# Mutations in a minibinder against deoxyuridine 5'-triphosphate nucleotidohydrolase

The target is deoxyuridine 5'-triphosphate nucleotidohydrolase.

Target sequence: MTVFCELDSGGELPEYTTPGAAGADLRANIEEPIALLPGQRALIPTGIKAEIPEGYELQVRPRSGLALKHGITVLNSPGTIDSDYRGEIRVILINFGDSTFIIEPKMRIAQVVLSPVVQATFVVKQESLAETARGSGGFGHTGAS

Starting binder sequence: GLARIANVMVFPQRGPEYIIDMEEDERRGEEVKALLRRRFGDRVILELTYAPDGRLYLVVQTSRELVQDVVDFVQQ

The two are predicted to dock like this:
């Protein structure tokens, strides 16, 4: 599957780092470092605009290494990028860690997953919803008709 | 001056943040941190932090009225 991109100055294409990678790494397109203090969030540009094929999305997800070692995640993960969006891909990073994290130019800050999507037609049912064993119960509830 | 200021960020609802590049020199980082503490006392918040690539930064937070004083002090 091909995703055509435009790059701003300093932007780099997403890159799969292993043959089995589900996500392609995104790099920060910033000229100077940004400090992300505990509890702070920041909007990080990537310099990438993408032409996502109809019927797909790009999901912006955190990198597991950054999450484990530094408490860095993508605040709105998975960040949905619609197929008709032509703006720059930007990443909302948040620091849930205990120490300040430095975001440097060209640092791999997140990943994107190309995923198929299905758009539903939502309709109000004129009768009660079909019954299931779960019913309106959550964890292990068995509904009765 | 004492070191290169890599970035200064001034937020509408927070004091300015200064990112001072200490390269990889932890001894100089501690020295500059001590000098800032001596000059500005409790009016500055100071943290030495390594970036993932090993580069060392001194992150400074102050009130808005101190911006020029801090910049002047670091850059002399």
């Amino acid at each position: 599957m091909t995703v055509f991109c435009e790059l701003d100055s300093g932007g780099e294409l997403p890159e799969y780092t292993t043959p089995g990678a589900a996500g392609a790494d995104l790099r920060a397109n910033i000229e100077e470092p940004i400090a992300l203090l505990p509890g702070q969030r920041a909007l990080i540009p990537t310099g990438i605009k993408a032409e996502i094929p109809e019927g797909y999305e790009l999901q912006v997800r955190p990198r597991s290494g950054l999450a484990l070692k530094h408490g860095i995640t993508v605040l709105n993960s998975p960040g949905t990028i619609d197929s008709d969006y032509r703006g720059e891909i930007r990443v909302i990073l948040i620091n849930f860690g205990d120490s300040t994290f430095i975001i440097e130019p060209k640092m791999r800050i997140a990943q994107v997953v190309l995923s198929p999507v299905v758009q539903a037609t939502f309709v109000v049912k004129q009768e009660s919803l079909a019954e299931t064993a779960r019913g309106s119960g959550g964890f292990g509830h068995t509904g009765a008709s | 001056g004492l070191a290169r200021i890599a970035n200064v960020m001034v937020f509408p609802q927070r004091g300015p943040e200064y990112i001072i590049d200490m390269e990889e020199d932890e001894r100089r980082g501690e020295e500059v941190k001590a000098l800032l503490r001596r000059r500005f006392g409790d009016r500055v918040i100071l943290e030495l932090t390594y970036a993932p690539d090993g580069r060392l930064y001194l992150v400074v937070q102050t009130s808005r009225e101190l911006v020029q004083d801090v910049v002047d002090f670091v850059q002399q």

All structures and binding outcomes here are computed predictions, untested by experiment.

## D53S

Is D53S positive, negative or null for affinity?

Prediction: Strongly positive, most likely. The binder's loop residue Asp53 sits near target Glu104, pairing two negative charges. Serine hydrogen-bonds to that glutamate instead, probably turning repulsion into attraction, and binder Thr49 gains a hydrogen bond to the target's Thr100 backbone. This mutant becomes the incumbent, the best design so far, on which further mutants are built and judged.

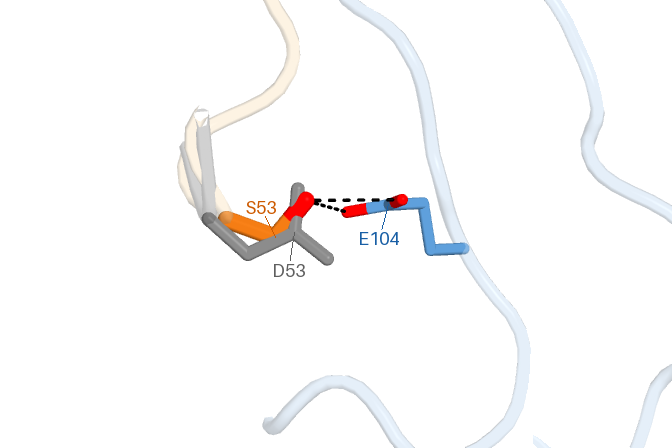
D53S beside target Glu104, with the old side chain gray, the new one orange and the target residue blue. Dashes in these pictures mark polar contacts in a single prediction; the discussion ignores those that don't recur across predictions.

## Q75N

Is Q75N expected to increase affinity for the target?

Prediction: No; no change is expected. Position 75 lies in the binder's second helix, where neither glutamine nor asparagine keeps steady contact with the target, so shortening the amide probably matters little. The incumbent stays.

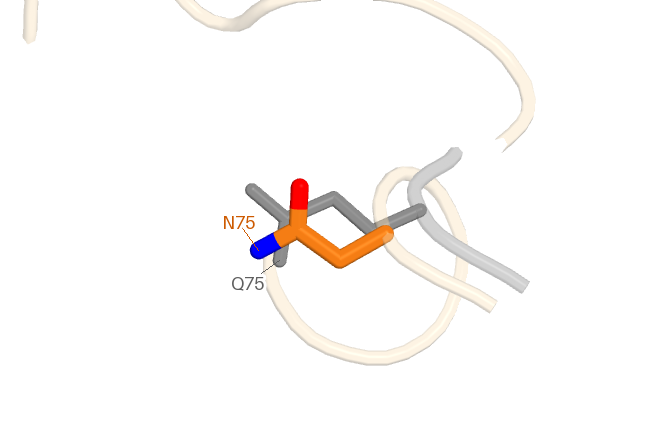
Q75N, with no target residue close enough to draw.

## A51L

What is the binding verdict on A51L?

Prediction: Unfavorable, with much weaker binding expected. On the binder's third strand, leucine meets target Ile102 and Glu104 as alanine does. However, binder Pro52 loses target Phe101 and Met107, and binder Thr49 loses its hydrogen bond. The extra bulk may push these neighbors away. Ala51 is retained.

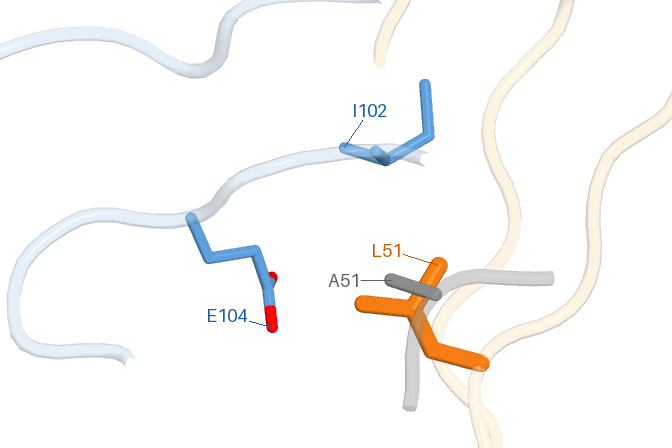
A51L with target Ile102 and Glu104.

## N7R and E17H

Does the mutant with N7R and E17H bind more tightly than the incumbent?

Prediction: No, modelled binding is essentially unchanged. On the binder's first strand, Asn7 rests against target Glu32 and hydrogen-bonds to the target's Pro33 backbone, whereas arginine only grazes Glu32. On the second strand, His17 keeps target Leu37 but lacks glutamate's hydrogen bond to target Gln40. The contacts do not explain why these losses are tolerated. Neither mutation is kept.

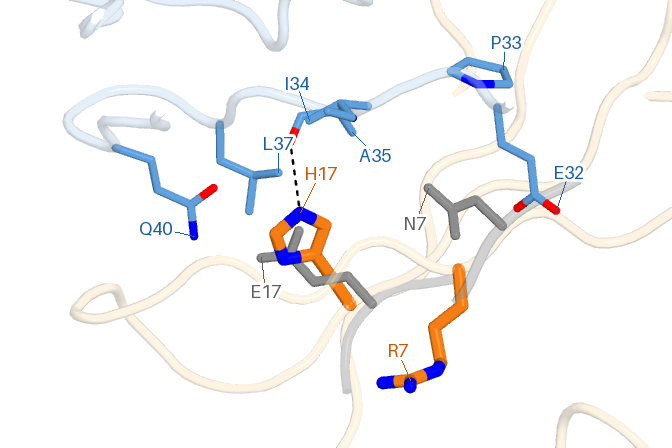
N7R and E17H with target Glu32, Pro33, Leu37 and Gln40.

## R4E

Does R4E make the binder less effective at binding?

Prediction: Yes, it is expected to be less effective. The binder's loop residue Arg4 brushes target Glu32. Glutamate makes no lasting contact, and binder Met9 also loses target Ile34. Reversing the charge near an acidic target residue may be the cost. Arg4 stays.

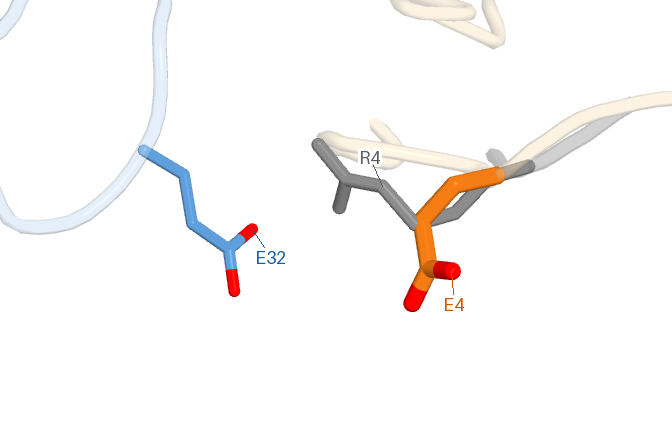
R4E with target Glu32.

## R14M, I19M and E47K

Taken together, are R14M, I19M and E47K positive, negative or null for affinity?

Prediction: Strongly negative, most likely. On the binder's second strand, Met14 still meets target Gln40, while Met19 trades target Ile34 for Ile102. On the third, Lys47 lacks glutamate's hydrogen bond to target Thr100. Binder Thr49 and Tyr57 also lose their hydrogen bonds, to target Thr100 and Glu104 respectively. These losses plausibly explain the drop, though no single mutation can be blamed. The incumbent stands.

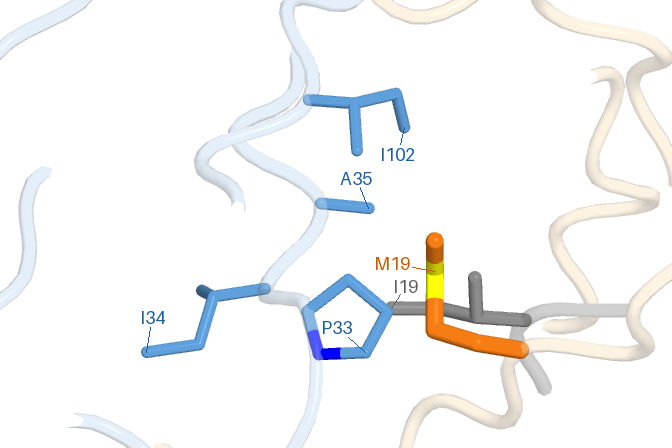
I19M with target Pro33, Ile34, Ala35 and Ile102.

## N7H

Should N7H increase affinity?

Prediction: No; a decrease is expected. Binder His7 hydrogen-bonds to target Glu32 in place of the Pro33 backbone, and binder Glu17 loses its bond to target Gln40. Both original bonds also vanish without penalty in the N7R and E17H mutant, so their loss alone is an incomplete explanation. Asn7 stays.

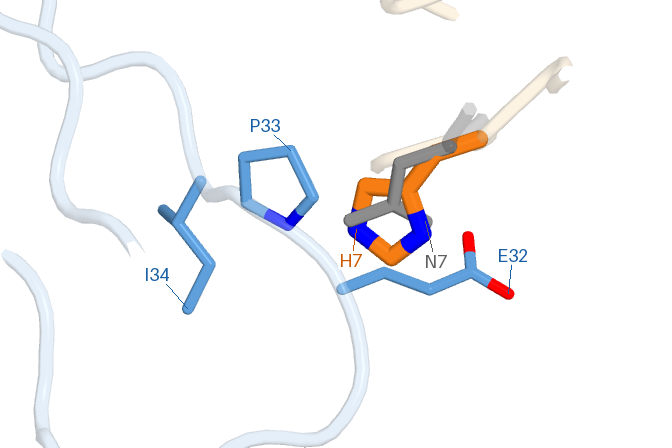
N7H with target Glu32, Pro33 and Ile34.

## R14Q and E17V

What is the binding verdict on R14Q with E17V?

Prediction: Favorable, with stronger binding expected. Binder Arg14 lies against target Gln40, whereas glutamine only skims Gln40 and Leu37. Binder Val17 gives up the hydrogen bond to Gln40 but keeps Leu37, a nonpolar partner that may suit it better than it suits glutamate. Binder Glu47 and Val59 settle against target Thr100, with Val59 leaving target Ala35. The two mutations' effects cannot be separated, and both enter the new incumbent.

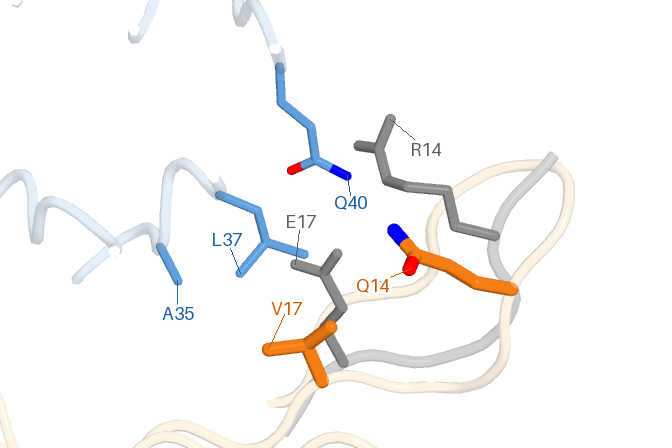
E17V and R14Q with target Ala35, Leu37 and Gln40.

## V17M and R55K

Do V17M and R55K give tighter binding than the incumbent?

Prediction: No; computed binding is weaker. Binder Met17 reaches target Ala35 as well as Leu37, and Lys55, on the binder's fourth strand, stays at the fringe of target Glu104 as arginine does. Binder Val59 loses target Thr100, which may reflect a poorer overall fit. Neither mutation is kept.

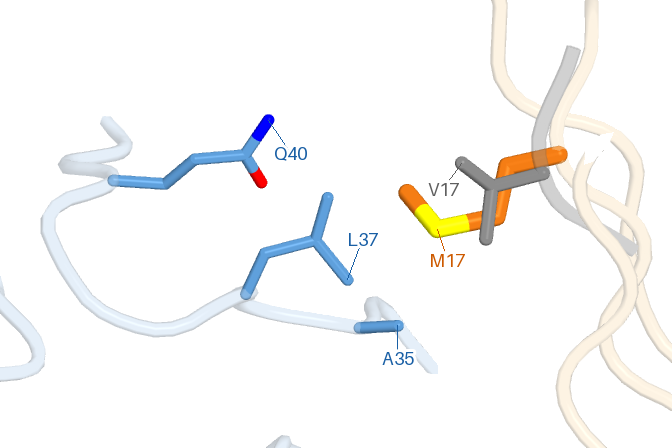
V17M with target Ala35, Leu37 and Gln40.

## F11D

Does F11D render the binder less effective?

Prediction: No; it is expected to be about equally effective. Phe11, on the binder's first strand, leans on target Gln40, which aspartate scarcely reaches. The ring's contact therefore seems to contribute little. The incumbent keeps Phe11.

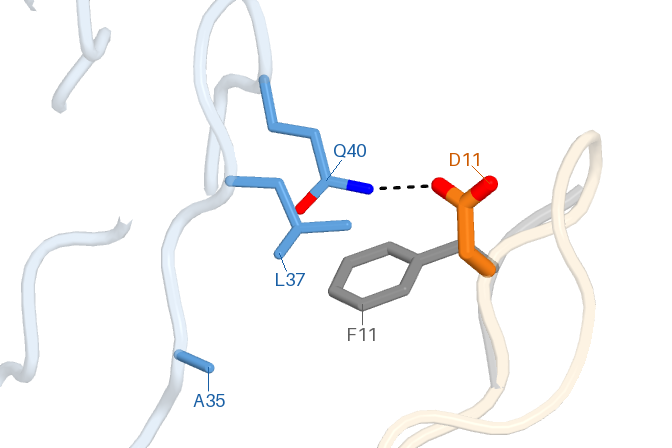
F11D with target Ala35, Leu37 and Gln40.

## E47T

Does E47T rate as positive, negative or null for affinity?

Prediction: Negative, most likely. Binder Glu47 lies against target Thr100 and hydrogen-bonds to both its side chain and backbone. Threonine, probably too short, holds no steady contact, and binder Val59 shifts from Thr100 to target Ala35. Glu47 stays.

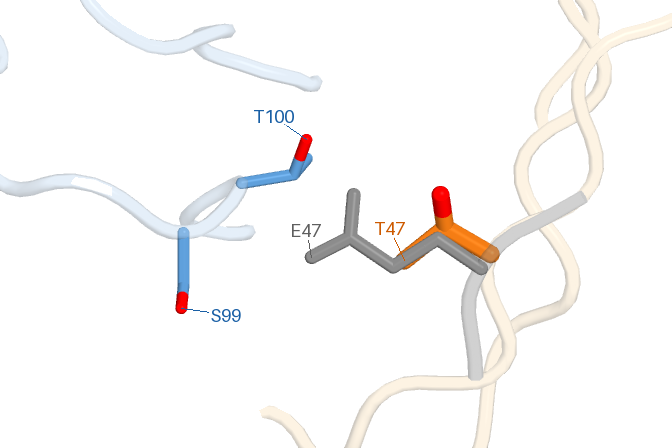
E47T with target Ser99 and Thr100.

## M9W

Is M9W expected to raise affinity?

Prediction: No; a decrease is expected. Met9, on the binder's first strand, covers target Ile34 and Ala35, while tryptophan retains only Ile34. A flexible chain may follow this target strand better than a broad, rigid ring. Met9 stays.

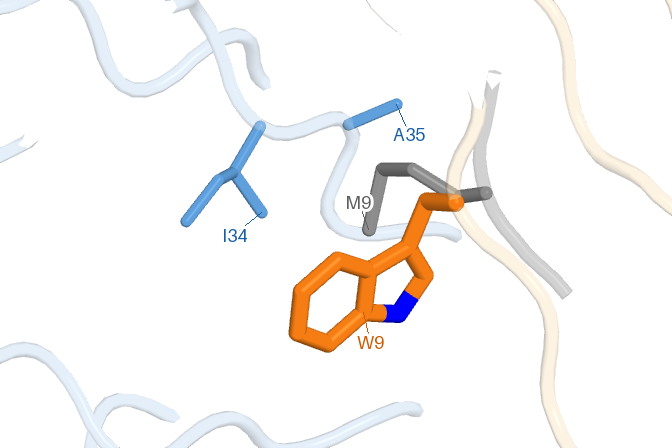
M9W with target Ile34 and Ala35.

## M9W and T49Y

What is the binding verdict on M9W with T49Y?

Prediction: Unfavorable, with much weaker binding expected. Binder Trp9 now has no steady contact. Binder Tyr49 spreads over target Thr100, Phe101 and Ile102, hydrogen-bonding to the Ile102 backbone instead of Thr100's. Binder Glu47 loses part of its hold on Thr100, and binder Ala51 loses Ile102. The drop exceeds that for M9W alone, suggesting that tyrosine crowds its neighbors. The incumbent stands.

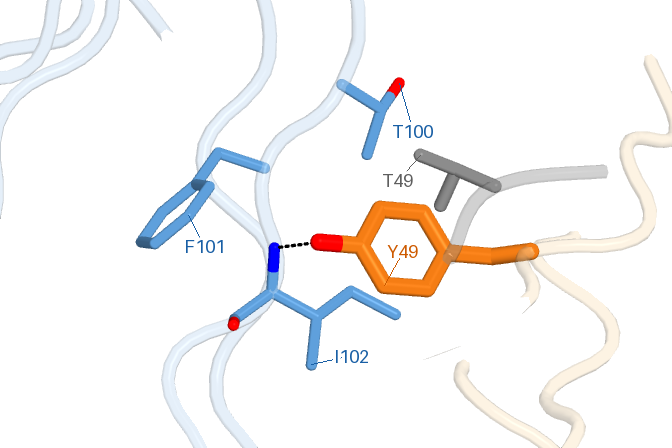
T49Y with target Thr100, Phe101 and Ile102.

## N7R and Y57S

Does the mutant with N7R and Y57S bind more tightly than the incumbent?

Prediction: No; modelled binding is far weaker. Tyr57, on the binder's fourth strand, spans target Pro33, Ile102 and Glu104 and hydrogen-bonds to the last. Serine only grazes Ile102. Binder Arg7 touches target Glu32 and Pro33 without asparagine's hydrogen bond. Since N7R is tolerated alongside E17H, the missing ring is the likelier cause, though it is not isolated. Neither mutation is kept.

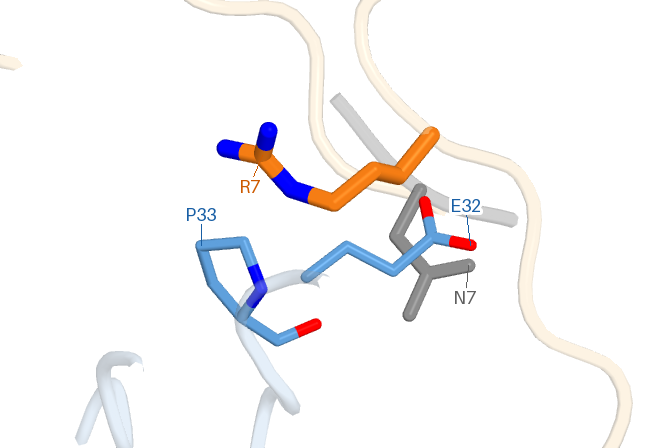
N7R with target Glu32 and Pro33.

## Q14R, Y18V and Q61R

Do Q14R, Y18V and Q61R make the binder less effective?

Prediction: No, it is expected to be more effective. Restored binder Arg14 now lies along target Leu37 and hydrogen-bonds to the target's Pro38 backbone. Arg61, on the binder's fourth strand, keeps glutamine's contact with Leu37. Binder position 18 has no steady contact either way, and binder Ile19 loses target Pro33. The new hydrogen bond may help, but credit belongs to the set, which is carried into the new incumbent.

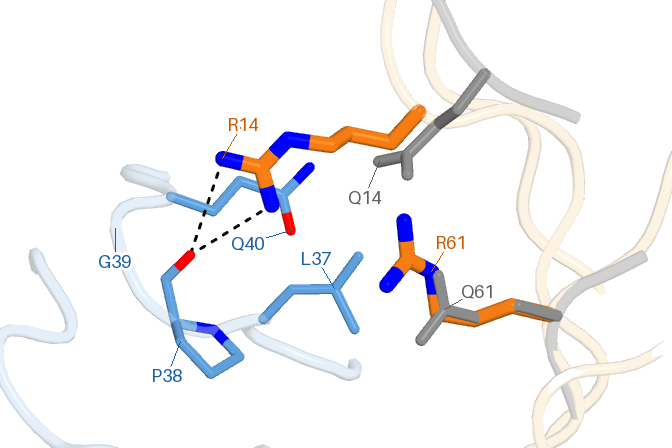
Q14R and Q61R with target Leu37, Pro38, Gly39 and Gln40.

## N7K, M9L and Y57I

Are N7K, M9L and Y57I together positive, negative or null for affinity?

Prediction: Strongly negative, most likely. The original side chains engage target Glu32 through Ala35, Ile102 and Glu104. The mutant cannot be placed reliably on the target, so its contacts are unknown, but replacing all three may remove too much of the interface. The incumbent stays.

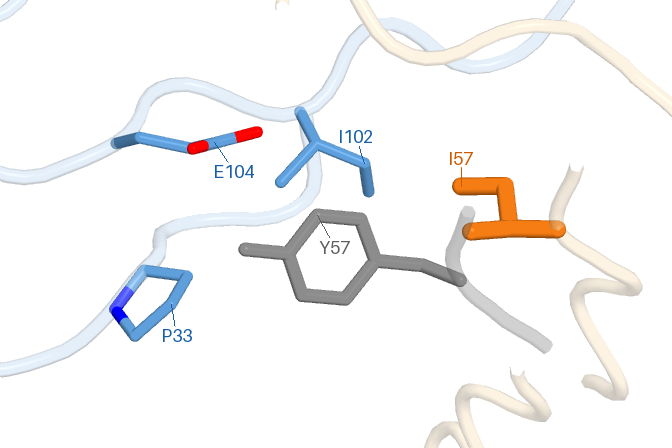
Y57I with target Pro33, Ile102 and Glu104.

## M9T and Y57V

Should M9T with Y57V increase affinity?

Prediction: No; a large decrease is expected. Binder Thr9 loses target Ile34 and Ala35, while binder Val57 keeps only target Ile102. Both side chains are probably too short. Binder Ile19, Pro52 and Ser53 gain contacts, but binder Thr49 and Val59 lose theirs with target Thr100. Neither mutation is kept.

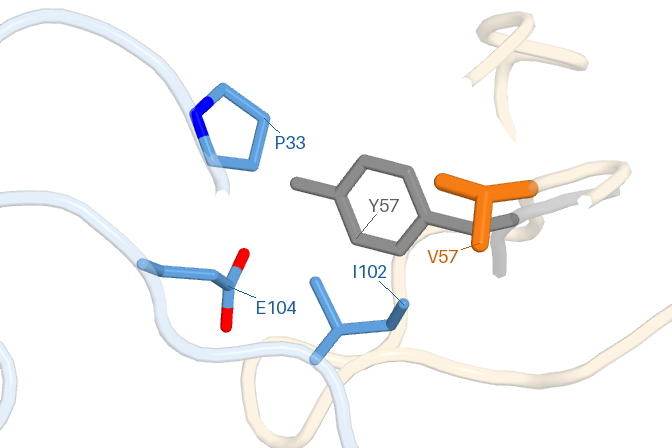
Y57V with target Pro33, Ile102 and Glu104.

## I19Y and V59N

What is the binding verdict on I19Y with V59N?

Prediction: Unfavorable, with far weaker binding expected. Binder Ile19 sits against target Ile34 and Ala35, and binder Val59 against target Thr100. A bulky ring and a polar amide may fit poorly in their places, but the mutant has no dependable bound arrangement to confirm this. The incumbent stands.

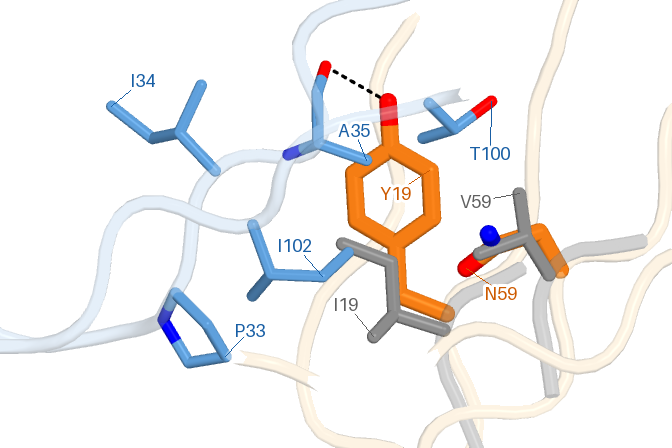
I19Y and V59N with target Pro33, Ile34, Ala35, Thr100 and Ile102.

## A51H

Does the A51H mutant bind more tightly than the incumbent?

Prediction: No; computed binding is weaker. Binder Ala51 touches only target Glu104 here. Histidine adds target Ile102 and Met107 and hydrogen-bonds to Glu104 and the Ile102 backbone. Binder Ile19 gains Ile102, but binder Thr49 loses it, and binder Pro52 trades Met107 for target His70. As with leucine, displacing neighbors may outweigh what the larger side chain offers. Ala51 stays.

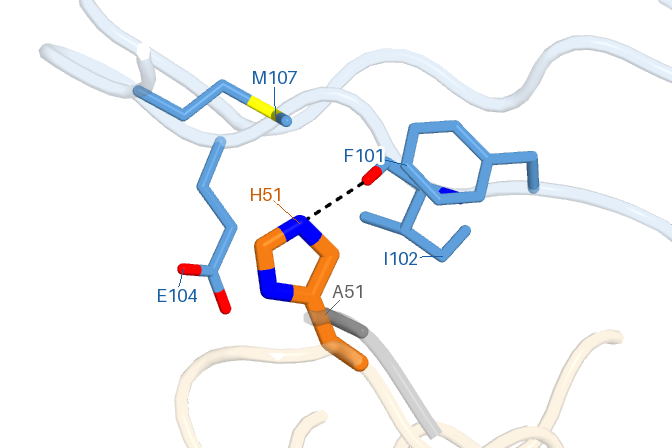
A51H with target Phe101, Ile102, Glu104 and Met107.

## What the target wants from a binder

The best design carries E17V, Y18V, D53S and Q61R, with Arg14 as in the start. Its interface is confidently modelled, and it is predicted to bind far better than the starting binder.

Final sequence: GLARIANVMVFPQRGPVVIIDMEEDERRGEEVKALLRRRFGDRVILELTYAPSGRLYLVVRTSRELVQDVVDFVQQ

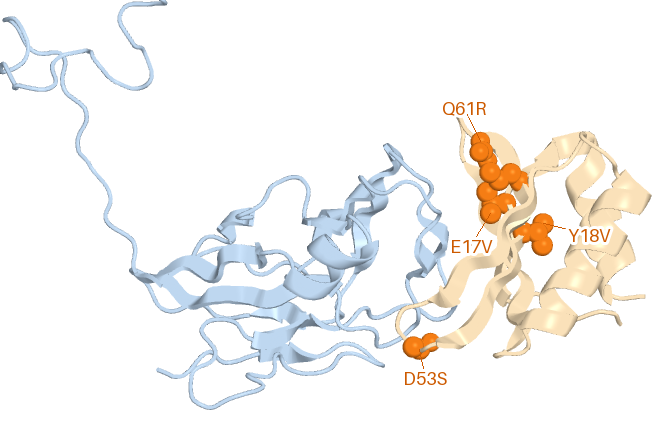
The final complex, with the target pale blue, the binder pale orange and side chains that differ from the start as orange spheres.

The predictions favor a binder sheet that covers two stretches of the target. Along target Thr100 to Met107, they favor a neutral hydrogen-bonding serine at binder position 53, a long polar glutamate at 47, a compact threonine at 49, and a small alanine at 51 beside Pro52. Binder Tyr57 appears to bridge the stretches with its ring, although it is only ever replaced alongside other mutations.

Along target Glu32 to Pro38, they favor asparagine over histidine at binder position 7 and flexible, nonpolar methionine at 9. Evidence from combined mutations also supports branched nonpolar residues at binder positions 17, 19 and 59, and arginines at 14 and 61 beside target Leu37.

They disfavor acidic side chains near target Glu104 or Glu32, added bulk at binder positions 9, 49 and 51, and shorter replacements at 47 and 57. A larger side chain can gain contacts of its own and still lower predicted affinity when its neighbors lose theirs.